Side-chain substitutions in a minibinder against CO040

The starting design is a 68-residue minibinder with three helices, modelled on the tetrapod protein CO040.

Target sequence: MLGRVCRPAVSVTAVARAAAVRAHTMPRKEGKEGKGRKTEPPAAAHPAGPVVLDKSGSVLIAVHAKPGSKLNAVTDVTTEAVGVAIAAPPTEGEANAELCLYLSKVLEVRKSEVNLHKGGKSREKVVKISAAITPEVVLEKLKSEASKS

Starting binder sequence: SPEDEALKRFMEYMIREFREYIKNGEIPSEEMLYYLVYFYSELKYLPVPEELKKEFKKVFEEYRKANQ

Predicted structure:
């Protein structure tokens, strides 16, 4: 067996069982945890990474854009941003459109579900994914893409 | 199975809670939001009744619309 299946370790029943156990201690609302103690969420959330949920349940990706490349690539995934080489001129409209198109292919979501949220004129961008996908899966796909070089 | 019943009950609990979040304009915890998105993304594979899946999908869509 040369490859690993990307999702075989995700047992919906195991996750649901863990969540049911946590239901007595799981906070209902933002900010109800109190004491400033950092509680590790279930393995599902990455509290300080470049990929987070917003309040609507959409995923936000902090992107460091690198236009003017020969090929589209995820170059690196750091705790602050995802580096993306963009095969488009460094003009605002062309680079932004190519970035969103490329990420839609990497994340295997519809192009209409990938939109630039912030940073139209900046290399520091935030991309919003409105598909039903978790930050963990998004991060996994981005890290997998980064390893292809 | 007892695990399938636990999943079903948790999803029913989530549906009730998200209806309250929508009604009251409340912001759920990150953990609650994570499970909303996670179960929706895996919805077709969940060993729960189809009626429950339809209800969960409806609540998901309503929540996203209310908070876009």
């Amino acid at each position: 067996m040369l490859g690993r299946v990307c999702r075989p370790a995700v047992s919906v029943t195991a996750v649901a069982r863990a969540a049911a156990v946590r239901a007595h201690t799981m906070p209902r609302k933002e900010g109800k945890e109190g004491k400033g103690r950092k509680t590790e969420p279930p393995a599902a959330a990455h509290p300080a990474g470049p990929v987070v949920l917003d309040k609507s349940g959409s995923v936000l990706i902090a992107v460091h854009a690198k236009p003017g490349s020969k090929l589209n690539a995820v170059t690196d995934v750091t705790t602050e941003a995802v580096g993306v080489a963009i095969a488009a001129p460094p003009t605002e409209g062309e680079a932004n459109a190519e970035l969103c198109l490329y990420l839609s292919k990497v994340l295997e979501v519809r192009k209409s579900e990938v939109n630039l949220h912030k940073g139209g004129k900046s290399r520091e961008k935030v991309v919003k994914i409105s598909a039903a996908i978790t930050p963990e899966v998004v991060l996994e796909k981005l890290k997998s893409e980064a390893s292809k070089s | 199975s007892p695990e399938d019943e636990a999943l079903k009950r948790f999803m029913e609990y989530m549906i009730r809670e998200f209806r309250e979040y929508i009604k009251n304009g409340e912001i759920p915890s990150e953990e609650m939001l994570y499970y909303l998105v996670y179960f929706y993304s895996e919805l077709k594979y969940l060993p729960v009744p189809e009626e429950l899946k339809k209800e969960f999908k409806k609540v998901f869509e309503e929540y996203r619309k209310a908070n876009q």

The binder's first helix lies against a helical stretch of the target around A16 to A20, and the following loop pairs its backbone with target R28 and E30. The second helix spans much of the site, from target V12 and M26 to A132, I133 and T134. The third hydrogen-bonds to the target backbone at K55, S56 and S130. All structures and outcomes described here are computed predictions, untested by experiment. Each mutant is compared with the parent sequence, meaning the best design so far.

The first mutant combines E26→D in the binder's loop with E31→L in its second helix. E26 forms salt bridges with target R28 and K29, while E31 pairs with R22 and rests on M26. With both substitutions in place, the binder is predicted to underperform the parent sequence. No reliable pose emerges. Shortening one acid and removing the other may weaken the pairing with these basic residues.

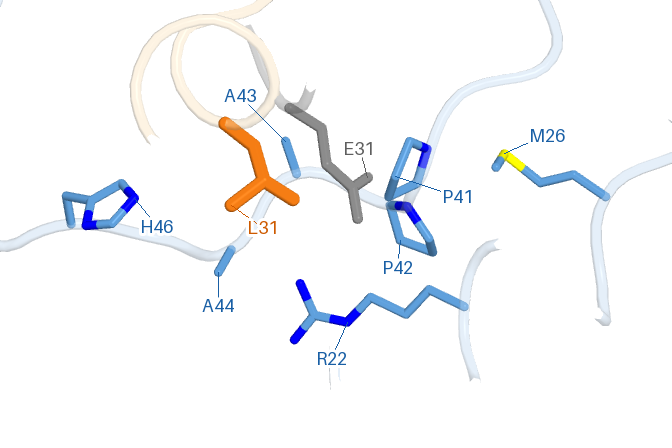
E31→L near target R22 and M26, with the old side chain in gray, the new one in orange and target residues in blue. The close-ups each come from a single predicted structure, whose polar contacts are dashed; some don't hold up in repeat predictions, and the text doesn't count them.

Y38→K replaces a tyrosine in the second helix that packs on target V15 and T134. Predicted binding improves. The lysine keeps both contacts and the pose shifts: binder Y63 gains packing on K55, while binder E26 loses its salt bridge to K29 and E31 leaves M26. Lysine may suit this spot because its hydrocarbon stem can pack while its charge lies near target E136. K38 is carried forward.

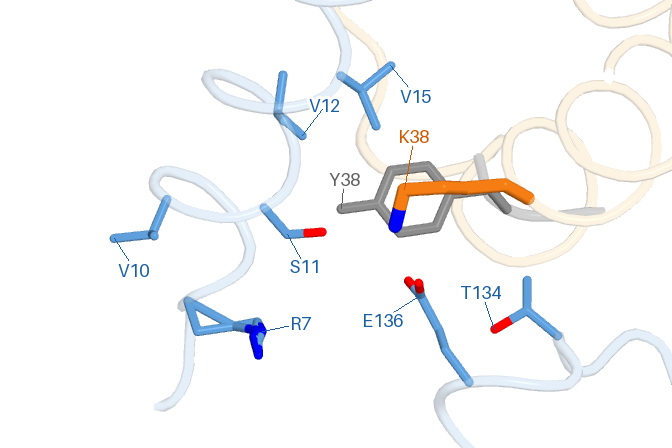
Y38→K with target V15, T134 and E136.

K38→Q alters that lysine, still against target V15 and T134, and is paired with F39→L at a neighbor that now has no steady contact. The model says the pair weakens the interface. It finds no dependable pose. Loss of the positive charge is a plausible cause, but the leucine could also be responsible.

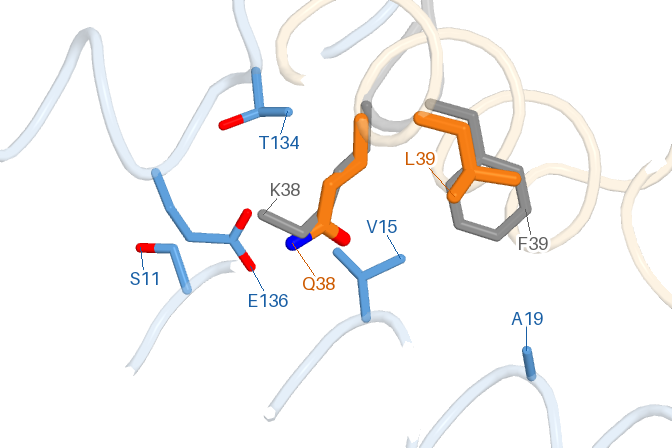
K38→Q and F39→L with target V15, A19, T134 and E136.

F39→Y and Y45→L change two aromatic residues of the second helix. F39 has no lasting contact, and Y45 only grazes target V12. The model classes this mutant as affinity-lowering. Neither new residue holds on to the target, although binder F10 gains V15 as the pose shifts. The contacts do not explain the decline.

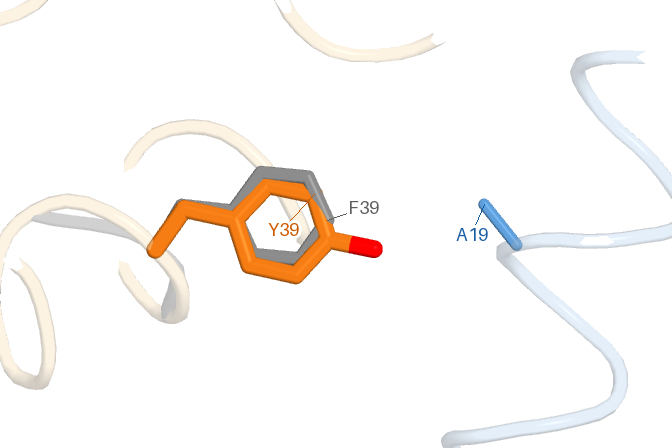
F39→Y near target A19, with the old binder laid onto the new pose.

F39→W enlarges the same phenylalanine, and R64→F replaces an arginine in the third helix that hydrogen-bonds to target S58 and the backbone of S56 and S130. Together they appear, in the model, to impair binding severely. The binder has no well-defined placement. Phenylalanine cannot supply those hydrogen bonds, though the bulk of tryptophan may contribute too.

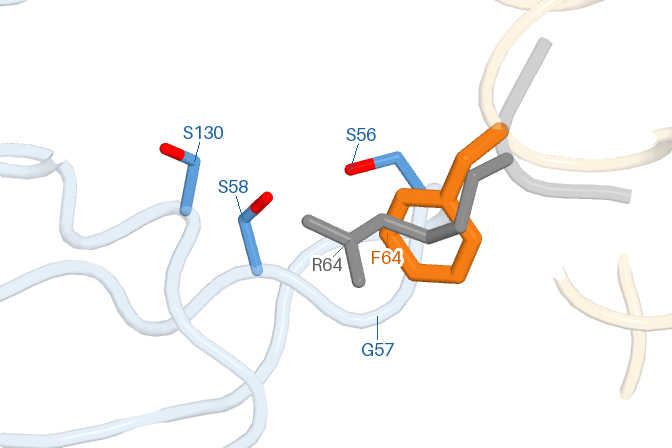
R64→F with target S56, S58 and S130, the mutant laid onto the earlier design's pose.

S41→Q lengthens a small residue in the second helix that sits against target A132. With Q41 in place, the modelled binder falls short of the parent sequence. The glutamine packs on I133 and hydrogen-bonds to the backbone of T134, and the pose shifts. These contacts look useful, so the cost may lie in accommodating a longer side chain among its present neighbors.

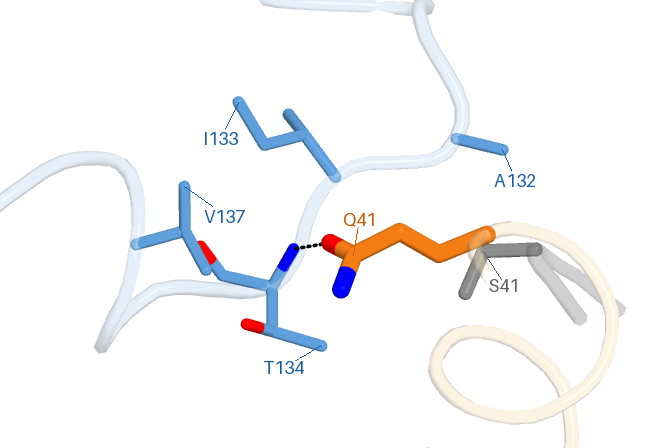
S41→Q with target A132, I133, T134 and V137.

E42→T in the second helix and F60→L in the third affect residues that just brush target S11 and A132, respectively. Predicted binding deteriorates sharply. The model cannot settle on a pose. Such light contacts hardly account for this; threonine's modest preference for helices, or poorer internal packing without the phenylalanine, might.

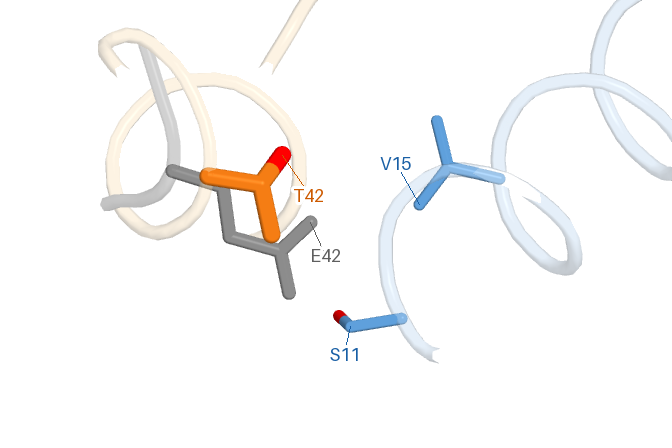
E42→T near target S11 and V15, the mutant laid onto the earlier design's pose.

L46→M changes a binder loop residue that makes no consistent contact with the target. The model says the interface is about as strong as before. The pose shifts, but methionine also stays free of the target, as might be expected of a conservative exchange outside the contact surface. The parent sequence keeps L46.

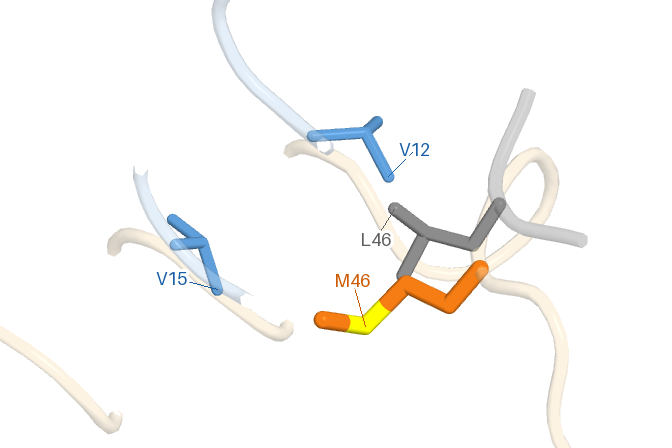
L46→M near target V12 and V15.

L33→W in the second helix and Y63→E in the third alter two residues that pack on target K55. Y63 also hydrogen-bonds to that residue's backbone and touches S56. The mutant is predicted to be strongly affinity-lowering. It yields no trustworthy pose. Tryptophan may crowd the site, and glutamate lacks the tyrosine's ring and reach, but their effects cannot be separated.

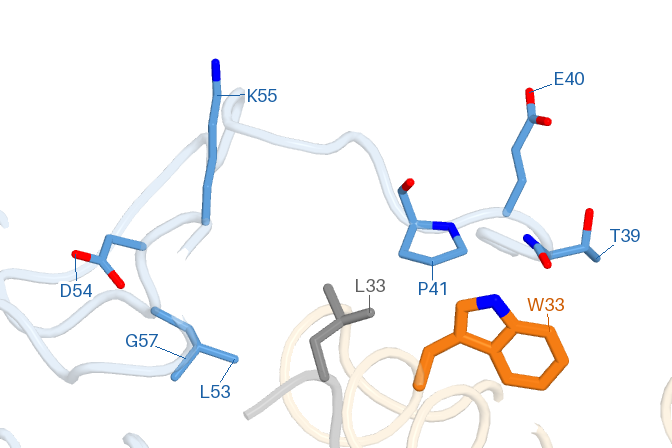
L33→W with target L53, D54, K55 and G57.

E20→A trims a glutamate in the first helix that has no stable target contact. It appears to have little effect on computed binding. Alanine makes no contact either, and binder Y63 loses its packing on K55 in a shifted pose. The charge here seems dispensable, but with no clear gain the substitution is not kept.

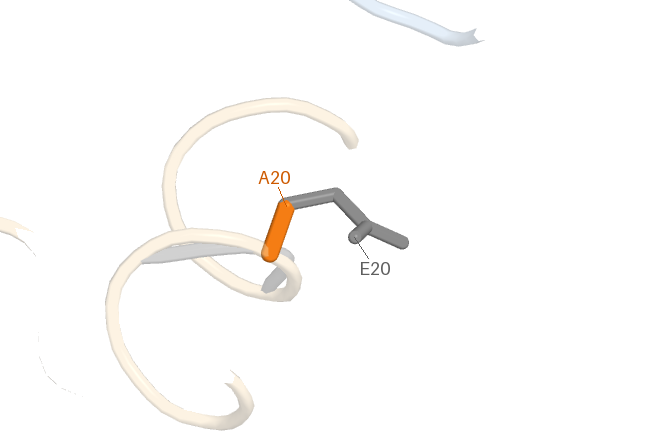
E20→A, with the old binder laid onto the new pose and no target residue close enough to draw.

E30→Q removes the charge from a residue in the binder's second helix that packs on target P41. With Q30 in place, the binder is predicted to outperform the parent sequence. The glutamine only skims A45, P47 and L53. As the pose shifts, however, binder E17 and Y21 recover contacts with target R28 seen in the starting design: packing and a salt bridge from E17, and a hydrogen bond from Y21 to its backbone. A neutral amide may sit more easily beside the nonpolar patch and let the binder settle. Q30 joins K38 in the parent sequence.

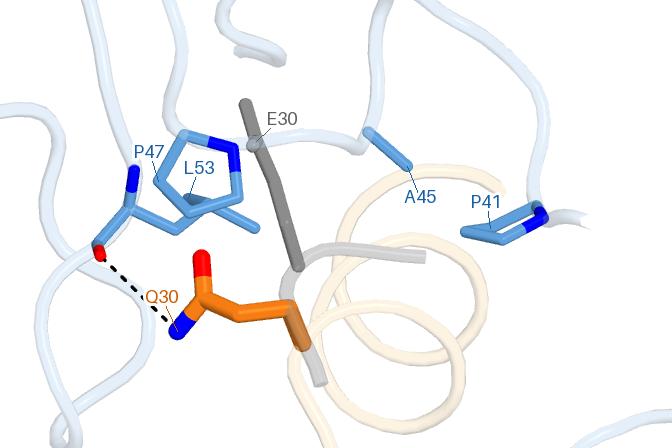
E30→Q with target P41, A45, P47 and L53.

E17→Y replaces the first-helix glutamate paired with target R28, and N67→Q lengthens a third-helix residue resting on S56. Modelled binding deteriorates. Q67 still touches S56, but Y17 merely grazes target E30. In the altered pose, binder Y21 loses its hydrogen bond and F10 leaves A20 and A23, although Y13 gains M26. The lost salt bridge is the likelier cause, though it is not tested alone.

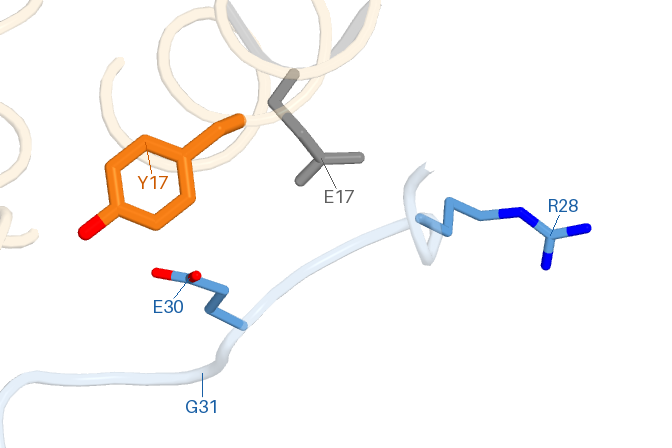
E17→Y with target R28, E30 and G31.

V37→N puts a polar side chain in the middle of the second helix, where valine packs on target G57, A132, I133 and T134. The model says this greatly weakens the interface. Asparagine touches L53 and hydrogen-bonds to the backbone of G57 and I133, while binder K38 loses T134. The new bonds probably cannot repay the loss of snug nonpolar packing and the cost of taking an amide out of water.

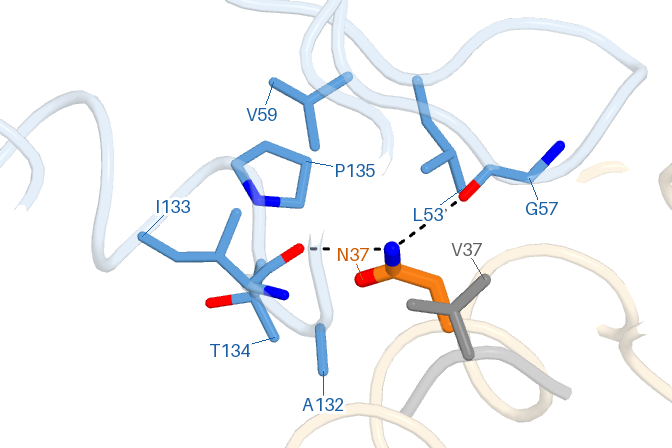
V37→N with target L53, G57, A132, I133 and T134.

E42→Y exchanges a glutamate, now packed on target V12, for an aromatic ring. The model rates the mutant as strongly affinity-lowering. Tyrosine finds no steady partner, and binder M32 loses its packing on R28. Both mutants that replace E42 fare much worse, suggesting that the glutamate matters more than its few contacts reveal.

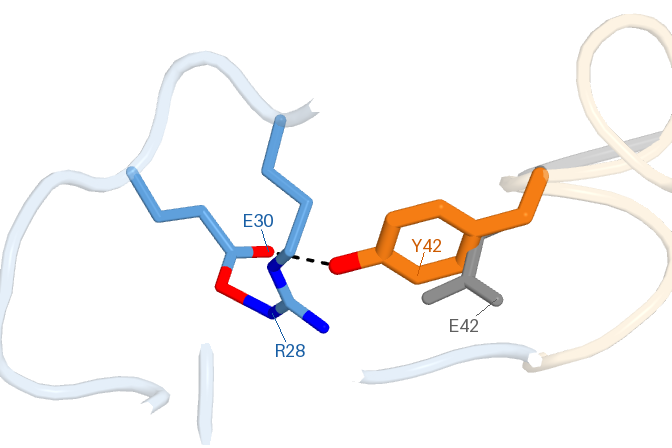
E42→Y with target R28 and E30, the old binder laid onto the new pose.

R64→T shortens the arginine that hydrogen-bonds to target S58 and the backbone of S56 and S130. This appears to impair predicted binding severely. Threonine barely reaches S56 and makes none of those bonds. It is polar, but probably too short to span the gap.

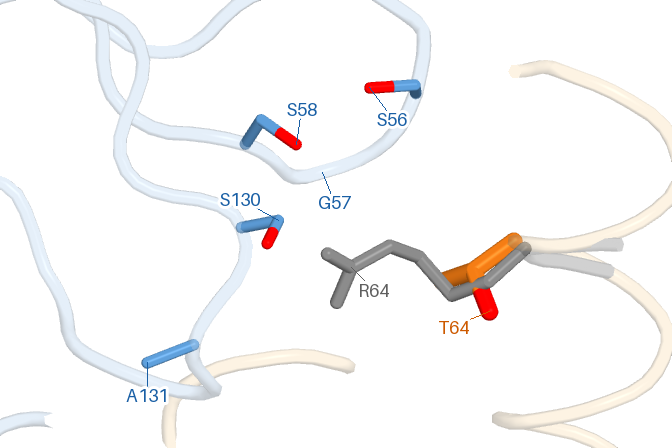
R64→T with target S56, G57, S58 and S130.

Y40→A and S41→Q change adjacent residues in the second helix. Y40 packs on target A132, which S41 touches only lightly. With the pair in place, the modelled binder surpasses the parent sequence. A40 keeps little contact, but Q41 packs on A132, I133, T134 and V137 and hydrogen-bonds to both the backbone and side chain of T134. Binder R64 gains packing on G57 and S130, while V37 loses A132. Since S41→Q alone was unfavorable, removing the tyrosine may give the glutamine room. That remains an inference, because Y40→A is not tested alone and the parent sequence has also acquired Q30. Both substitutions are carried forward.

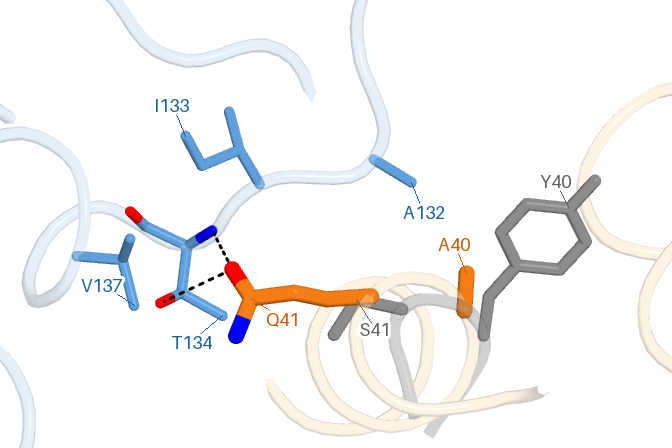
Y40→A and S41→Q with target A132, I133, T134 and V137.

F10→H places a smaller, more polar ring in the first helix, where phenylalanine covers target A19, A23 and M26. Predicted binding declines. Histidine retains only A19. Binder L7 loses A16, and Y21 and S29 lose hydrogen bonds to the target backbone, although L33 gains G57 and Y34 gains P135. This alanine and methionine surface seems to need the more hydrophobic ring.

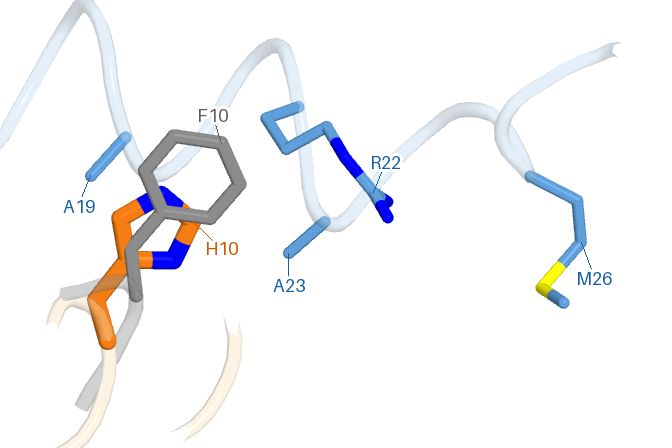
F10→H with target A19, R22, A23 and M26.

L7→T changes a nearby leucine in the first helix that packs on target A16. The model says the interface remains about as strong. Threonine makes no lasting contact, so this peripheral packing probably contributes little. The parent sequence retains L7.

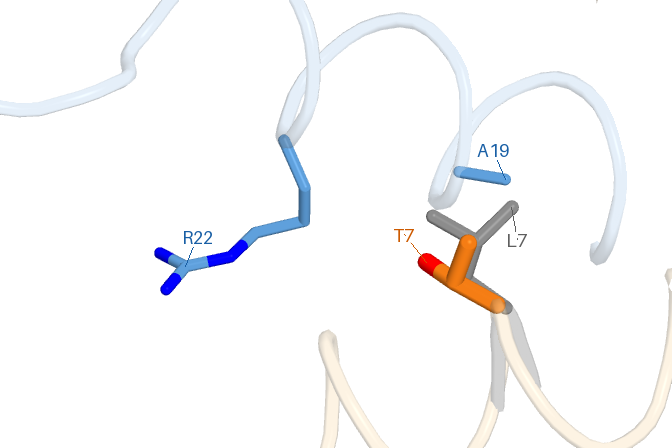
L7→T near target A19 and R22, with the old binder laid onto the new pose.

R64→Q substitutes a neutral amide for the arginine, which bonds to target S56, S58 and S130 and now packs on G57 and S130. The mutant is predicted to be affinity-preserving. Glutamine keeps the hydrogen bonds to S58 and the S130 backbone and still packs on S130, while binder F60 gains A131. Set beside threonine, this suggests that reach and hydrogen bonding matter more here than charge. R64 stays in the parent sequence.

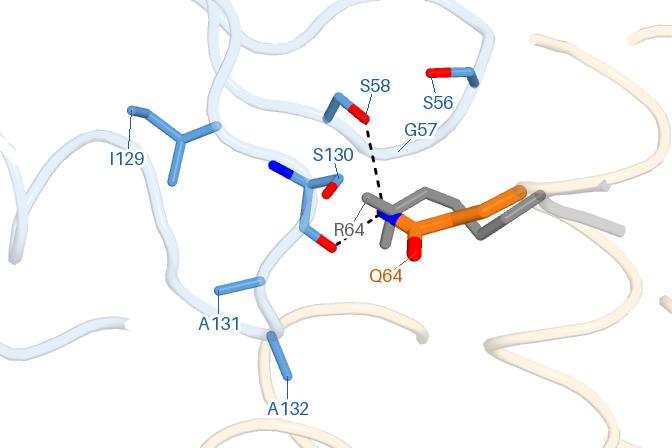
R64→Q with target S56, S58 and S130.

The best design overall carries E30→Q, Y38→K, Y40→A and S41→Q. It is predicted to bind far better than the starting design, with a confidently modelled interface in which binder K38 also forms a salt bridge with target E136.

Final binder sequence: SPEDEALKRFMEYMIREFREYIKNGEIPSQEMLYYLVKFAQELKYLPVPEELKKEFKKVFEEYRKANQ

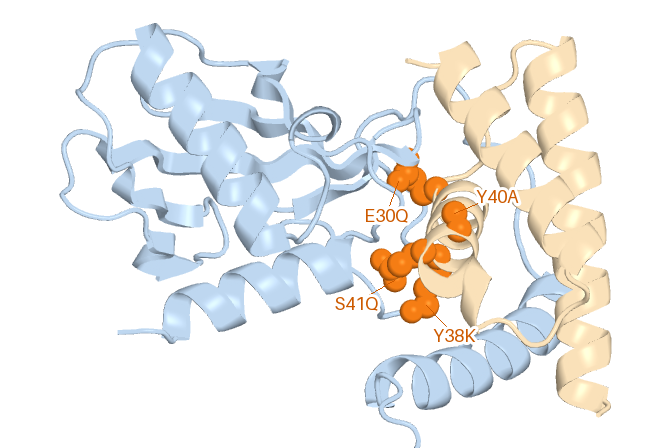
The final complex, with the target in pale blue, the binder in pale orange and side chains that differ from the start as orange spheres.

Against CO040, the predictions favor nonpolar packing at two binder positions: a compact hydrophobic residue at 37 against target G57, I133 and T134, and a hydrophobic ring at 10 over A19, A23 and M26. Around these they favor polar side chains with sufficient reach. Lysine at 38 serves target T134 and E136, arginine or glutamine at 64 reaches S58 and S130, and glutamine at 41 engages T134 when accompanied by alanine at 40. At binder position 30, neutral glutamine is preferred to glutamate.

The predictions also support keeping binder E17, E26 and E31 opposite target R28 and R22, and L33 and Y63 beside the K55 loop, although this evidence comes from double mutants. The same caution applies to keeping binder F39 and F60. The tested changes at binder positions 7, 20 and 46 make little difference. The changes to avoid are polar residues at 10 or 37, a short side chain at 64 and replacement of E42, especially by tyrosine.